The target is UPF0102 protein HYW15_00700 from the Parcubacteria group.

Target sequence: MKTQKQVVGNIGEDLASMFLMKHGFKVIERNYRKKWGEIDIVAEKEGVLHFVEVKAISNPNFRPEDAMRAWKKQRLSRAIRTYLLDHKIPDETDFRIDIAAVFLDFLHKKARIRMLENVNL

Starting nanobody, numbered sequentially along the chain: QLQLVESGGGLVQPGGSLRLSCEASGFSISPDYFYWYRQAPGKQRELVAFINSGDGTLYADSVKGRFTISRDNAKNTVYLQMNSLRPEDTAIYYCVTLRDLPDGSIFYWGKGTPVTVSS

In silico complex, binder last:
Amino acid sequence: MKTQKQVVGNIGEDLASMFLMKHGFKVIERNYRKKWGEIDIVAEKEGVLHFVEVKAISNPNFRPEDAMRAWKKQRLSRAIRTYLLDHKIPDETDFRIDIAAVFLDFLHKKARIRMLENVNL
Amino acid sequence: QLQLVESGGGLVQPGGSLRLSCEASGFSISPDYFYWYRQAPGKQRELVAFINSGDGTLYADSVKGRFTISRDNAKNTVYLQMNSLRPEDTAIYYCVTLRDLPDGSIFYWGKGTPVTVSS
């Protein structure tokens, strides 16, 4: 867990983080925010950076493929570029972008998570 | 009918100990992961500890060395032994598990058990 006090989770991000940890990811940072964009979760697995967008959803018909409109892709892309510069990570470094769709059911105290891996910007 | 029921919370003085239990029904012990989370009044939720189906455990830095997670497969129960309790450990403690599916996972959690650490 990072020492920063700005790790602020909603339940969807908490569940996504638990999912990532179970599947061998190391969660590096949560809620990396700039005026021009944000990254919900930064994680790493087998030396590869993953930038994870978390979508907390109450509509069971939501398709994870619809999570990334062009406008949101640009904002995420700006935030990723800033993250790489801030941490002095080389431009050629390979990384992945994933979407964690979290379908919450508070009435039954359960949630389903679906991952759409390696989406394109 | 998958359910998690937490128990063992209560009022304890600083420096004291409590043992929380999480009884699972409708689950196989393998392949379930179990997590303990807590939420203090006015604060965000915090992962406390987790245990996988093997020997793997992980603890939040704030509880390392004081808390121990364990499981008893015969009783379908996960425990959190909390020693050297501090006022900042005051929270509602929740047990969480997940089941993997071909295209994702389902998480379940209980109603929580309150812990108050105060003199």

All structures and outcomes here are computed predictions, and none has been confirmed by experiment.

The first round makes the replacement D100Y in the binder's CDR3 loop, and the predicted interaction with the target suffers greatly. Asp100 forms a salt bridge with target Lys22, which neutral tyrosine cannot do. The variant has no reliable placement on the target, so its contacts are unknown.

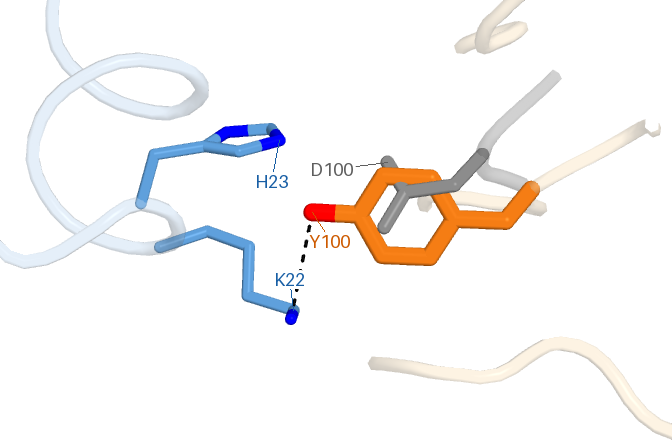
D100Y is shown near target Lys22 and His23, with the old side chain gray, the new one orange and target residues blue. Dashes in these pictures mark polar contacts in a single prediction; the text counts only contacts that most of the models share.

At the same position, D100W sharply decreases predicted affinity. Again the binding arrangement is uncertain. Both aromatic replacements remove a negative charge and add bulk, and either change could be responsible.

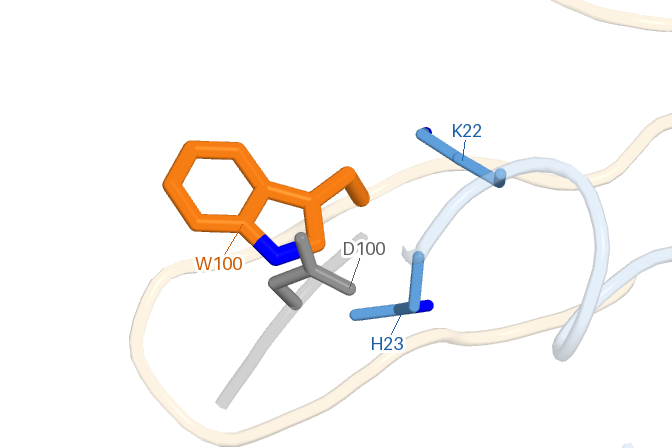
D100W is shown near target Lys22 and His23.

The next round, L58A in CDR2, gives a binder predicted to be on par with the best design so far. Neither leucine nor alanine makes lasting contact with the target, which probably explains the indifference. Leu58 stays.

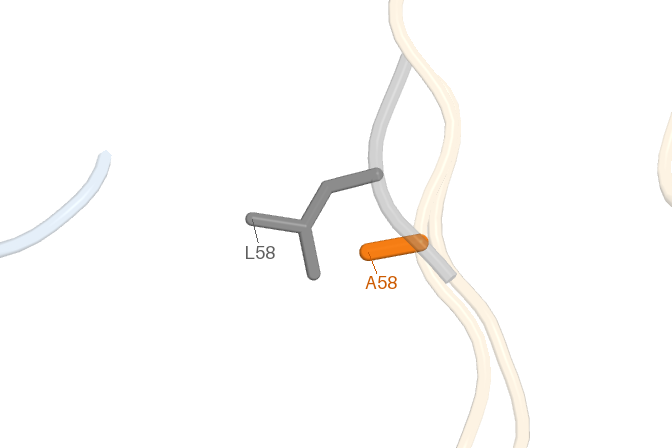
L58A is shown with no target residue close enough to draw.

When D100N is modeled, the complex is destabilized. Asparagine is about the size of aspartate and still reaches target Lys22, but offers a hydrogen bond in place of the salt bridge. This suggests that the charge itself matters.

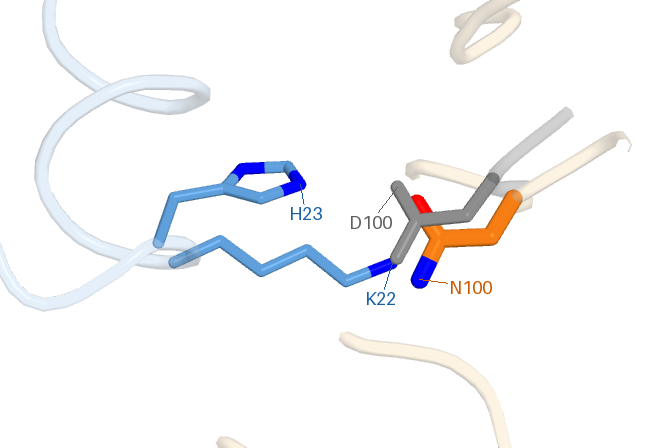
D100N is shown with target Lys22 and His23.

Once L98I is introduced in CDR3, the nanobody is predicted to bind more tightly. Leu98 rests against target Lys22, whereas isoleucine touches both Lys22 and Phe19, a turn away on the same helix. Branching closer to the backbone seems to fit this surface better, and Ile98 is carried forward.

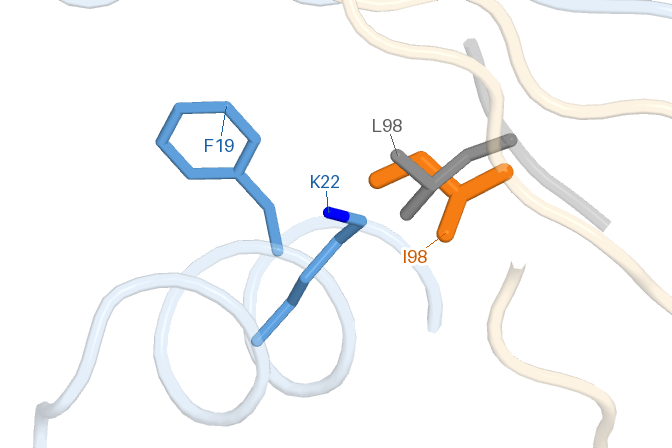
L98I is shown with target Phe19 and Lys22.

With V96W, the modeled interaction is essentially unaffected. Val96 contacts target Met18, and tryptophan extends to Ile11 and Leu15 as well. The contacts do not explain why this wider reach brings no benefit. Val96 is retained.

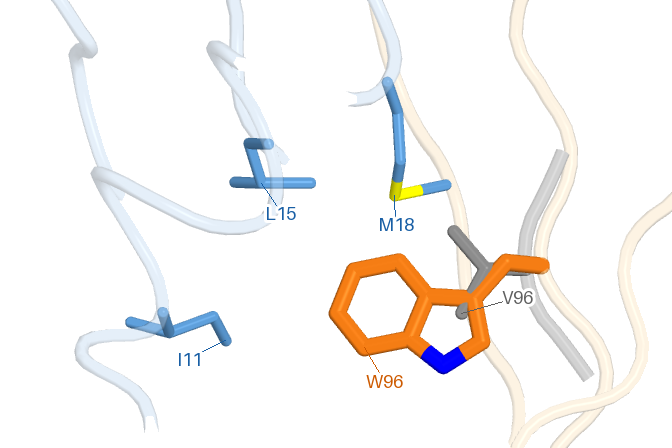
V96W is shown with target Ile11, Leu15 and Met18.

Together, P31G and Y33A in CDR1 increase predicted affinity. Binder position 31 has no persistent target contact before or after, and Ala33 lies against target Lys22 as the tyrosine does. Elsewhere, binder Phe50 gains contact with target Met21, binder Ile98 adds a backbone hydrogen bond to Lys22, and binder Phe107 settles against target Ala111, while binder Trp109 leaves target Ile11. A less bulky, more flexible loop may let the nanobody seat differently, but neither replacement can be credited alone. Both are kept.

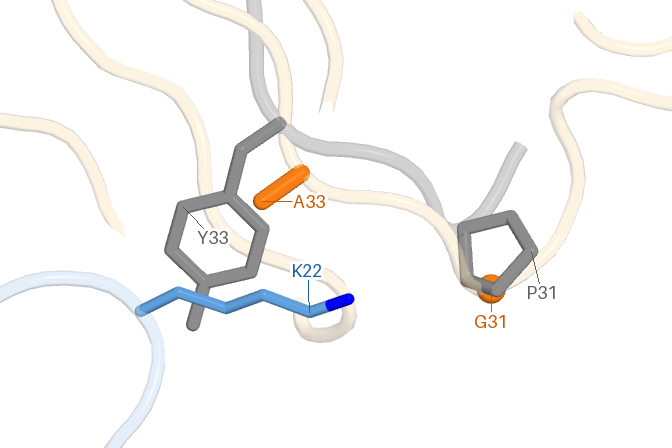
P31G and Y33A are shown with target Lys22.

The D100Q variant is predicted to bind far more loosely than the best design so far. Asp100 by now has a hydrogen bond to target His23 as well as its salt bridge to Lys22, and glutamine only grazes the two. It is both neutral and longer, so it probably mismatches the site in charge and reach.

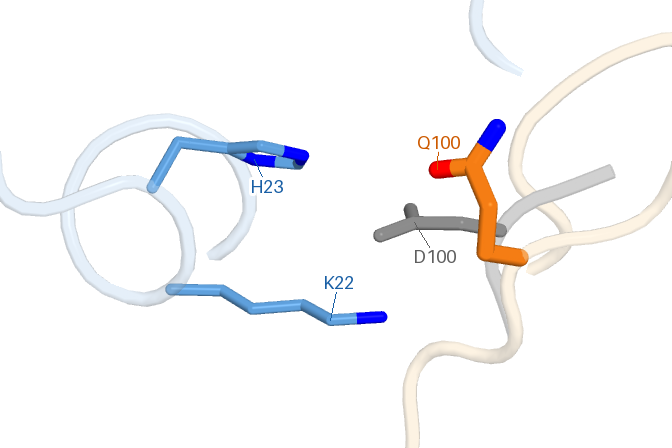
D100Q is shown with target Lys22 and His23.

Modeling I106L with F107L destabilizes the complex. Leu106 makes firmer contact with target Arg112 than isoleucine does. Phe107, however, spans target Leu15, Met18 and Phe19 on the helix and Ala111 and Ile113 on the strand. Leucine keeps only the packing against Leu15 and Ile113, along with the backbone hydrogen bond to Ala111. Poorer filling of this hydrophobic space is a plausible cause, though the two replacements are not separated.

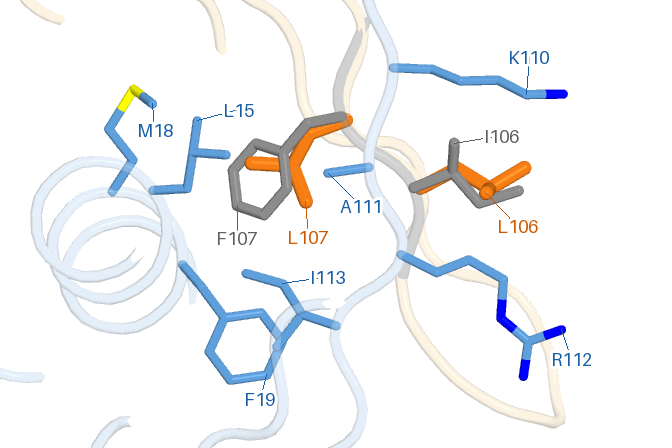
I106L and F107L are shown with target residues including Leu15, Met18, Phe19, Arg112 and Ile113.

With G104S in place, the nanobody becomes a tighter binder in the prediction. Gly104 merely brushes target Ile113 and Arg114, while serine lies against Arg112 and hydrogen-bonds to it. A small hydroxyl side chain suits a neighboring arginine, and the gain apparently outweighs the loss of binder Ile98's backbone bond to target Lys22 and binder Phe107's packing against target Ala111. Ser104 joins the best design so far.

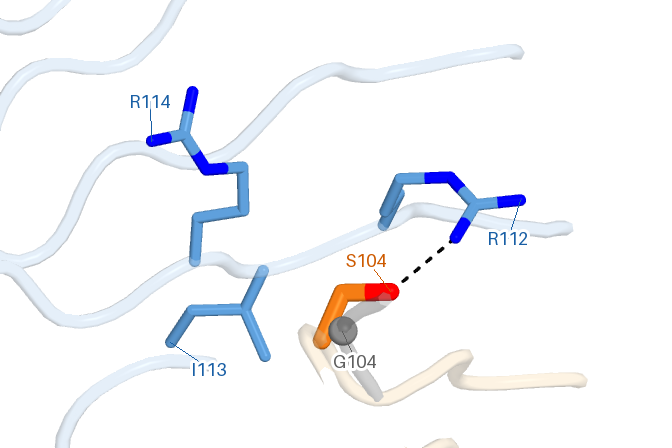
G104S is shown with target Arg112, Ile113 and Arg114.

In the following round, S104P, the computed interaction suffers badly. Proline touches target Arg112 and Arg114 but lacks serine's hydrogen bond, and binder Ile106 loses its contact with Arg112. Since glycine also lacks that bond, proline's rigid ring may impose a further cost by constraining the loop.

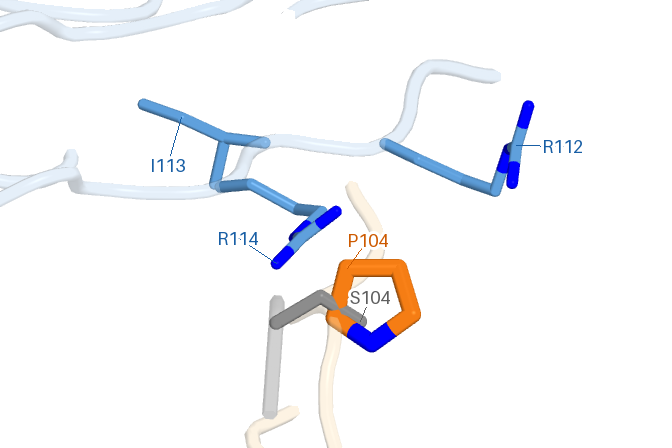
S104P is shown with target Arg112, Ile113 and Arg114.

The I98P replacement decreases predicted affinity. Proline keeps the contact with target Lys22 but gives up Phe19, and binder Asp100 loses its hydrogen bond to target His23. Of the residues tried at position 98, only isoleucine reaches Phe19, which supports the idea that this contact is useful.

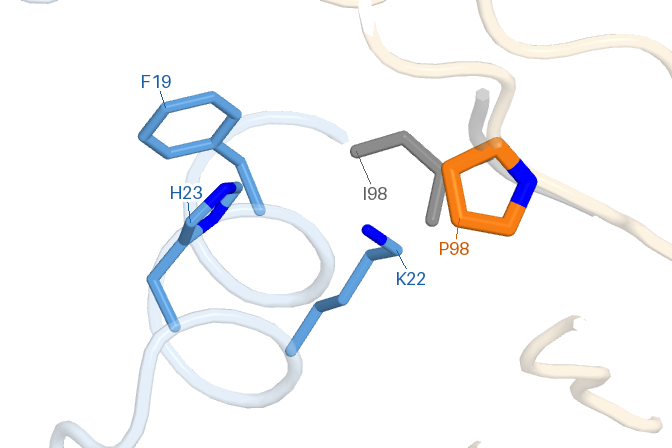
I98P is shown with target Phe19, Lys22 and His23.

The I106K variant is expected to bind about as well as the best design so far. Ile106 leans on target Arg112, whereas lysine only skims Ala111 and Arg112. Nearby contacts shift in both directions: binder Phe107, for example, loses target Phe19 and gains packing against Ala111. The side chain at 106 appears to contribute little, or its loss is compensated. Isoleucine stays.

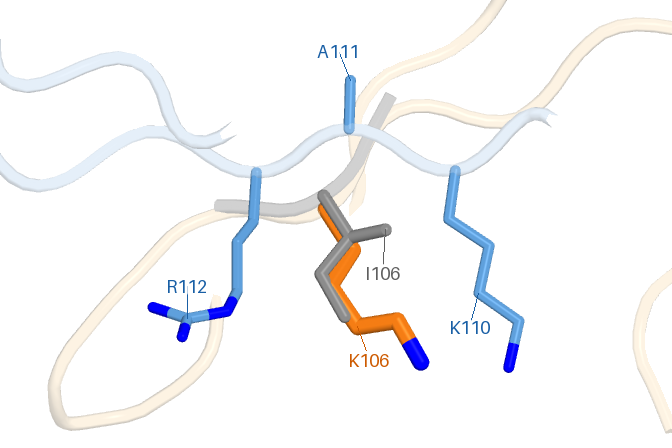
I106K is shown with target Lys110, Ala111 and Arg112.

When F107W is modeled, the complex is strongly destabilized. Tryptophan preserves the backbone hydrogen bond to target Ala111 and the contacts with Leu15, Phe19 and Ile113. It loses Met18 and adds packing against Ala111 and Arg112. These contacts hardly account for so large a penalty, although the bigger ring may fit poorly between helix and strand.

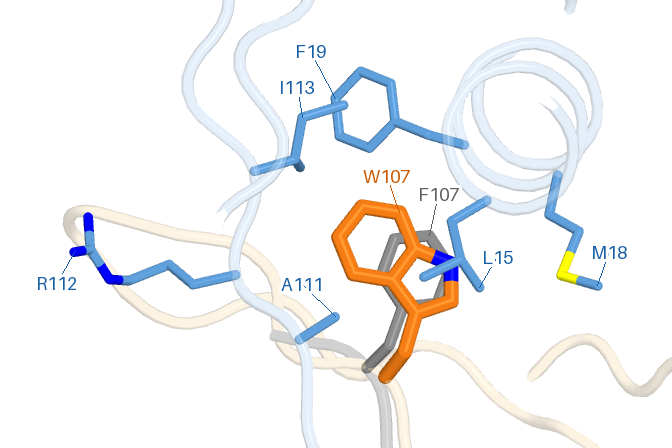
F107W is shown with target Leu15, Met18, Phe19, Ala111, Arg112 and Ile113.

Once D100E and F107V are introduced, predicted binding weakens. Glutamate maintains both the salt bridge to target Lys22 and the hydrogen bond to His23. Valine holds on to the target strand at Ala111 and Ile113 but no longer reaches Leu15, Met18 or Phe19. The contacts point toward position 107, though a cost from glutamate cannot be excluded.

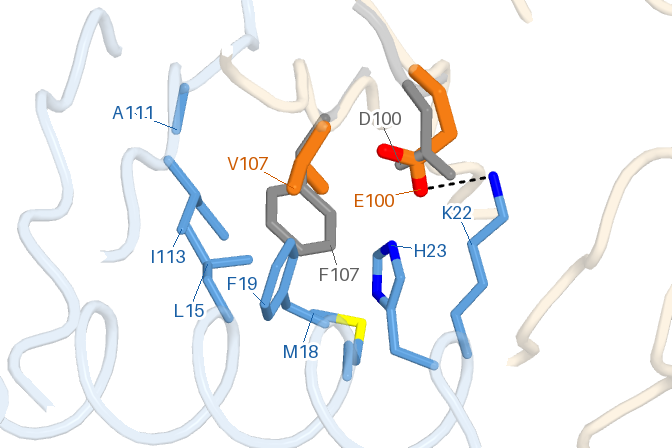
D100E and F107V are shown with target residues including Leu15, Met18, Phe19, Lys22 and His23.

The modeled interaction suffers when I106E is paired with F107M. Glu106 makes only glancing contact with target Ala111 and Arg112, forming no salt bridge despite the arginine's opposite charge. Met107 retains phenylalanine's contacts except for target Phe19. A flexible chain may be a poor substitute for a flat ring, but the effect belongs to the pair.

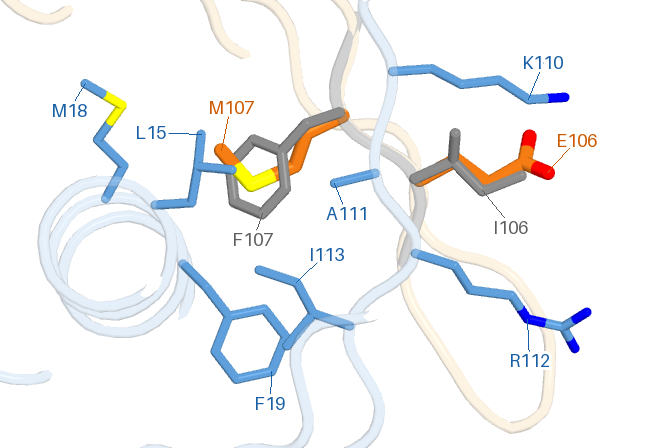
I106E and F107M are shown with target residues including Leu15, Met18, Phe19, Ala111 and Arg112.

Combining D100Q with S105D greatly decreases predicted affinity. Like serine, Asp105 touches target Phe19 and shares a backbone hydrogen bond with Ile113. Gln100 again forfeits the bonds to target Lys22 and His23. The earlier result for D100Q alone suggests that it could explain the decline, leaving the effect of S105D unresolved.

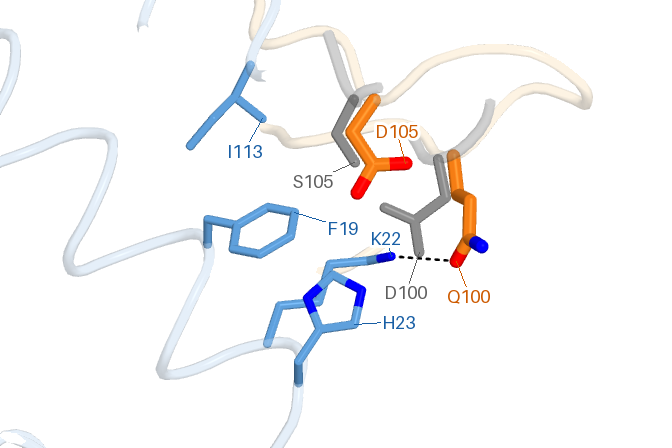
D100Q and S105D are shown with target Phe19, Lys22, His23 and Ile113.

The best design overall carries P31G, Y33A, L98I and G104S. It ranks far above the starting nanobody, and its interface is predicted with confidence.

Final sequence: QLQLVESGGGLVQPGGSLRLSCEASGFSISGDAFYWYRQAPGKQRELVAFINSGDGTLYADSVKGRFTISRDNAKNTVYLQMNSLRPEDTAIYYCVTIRDLPDSSIFYWGKGTPVTVSS

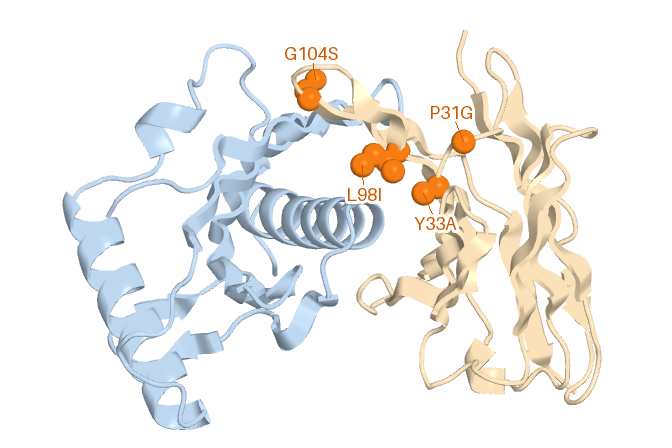
The final complex is shown with the target pale blue, the binder pale orange and the side chains that differ from the start as orange spheres.

Against the target helix, the predictions favor a negative charge at binder position 100, where aspartate engages target Lys22 and His23, and isoleucine at 98, which reaches target Phe19. They favor phenylalanine at 107 to span helix and strand, a small hydrogen-bonding serine at 104 beside target Arg112, and the small residues Gly31 and Ala33 as a pair in CDR1. Binder Ser105, Phe107 and Trp109 pair through their backbones with target Ile113, Ala111 and Lys109. Binder Tyr35, Tyr37, Arg45, Leu47 and Phe50 cover more of the helix, including a salt bridge from Arg45 to target Asp14, though no round varies them.

The predictions disfavor neutral residues at 100, proline at 98 or 104, and tryptophan at 107. Nonaromatic residues at 107 also fare worse, although each is tried only alongside another replacement. Extra contact is not enough by itself, as tryptophan at 96 shows: the modeled interface favors side chains matched to their sites in charge and shape.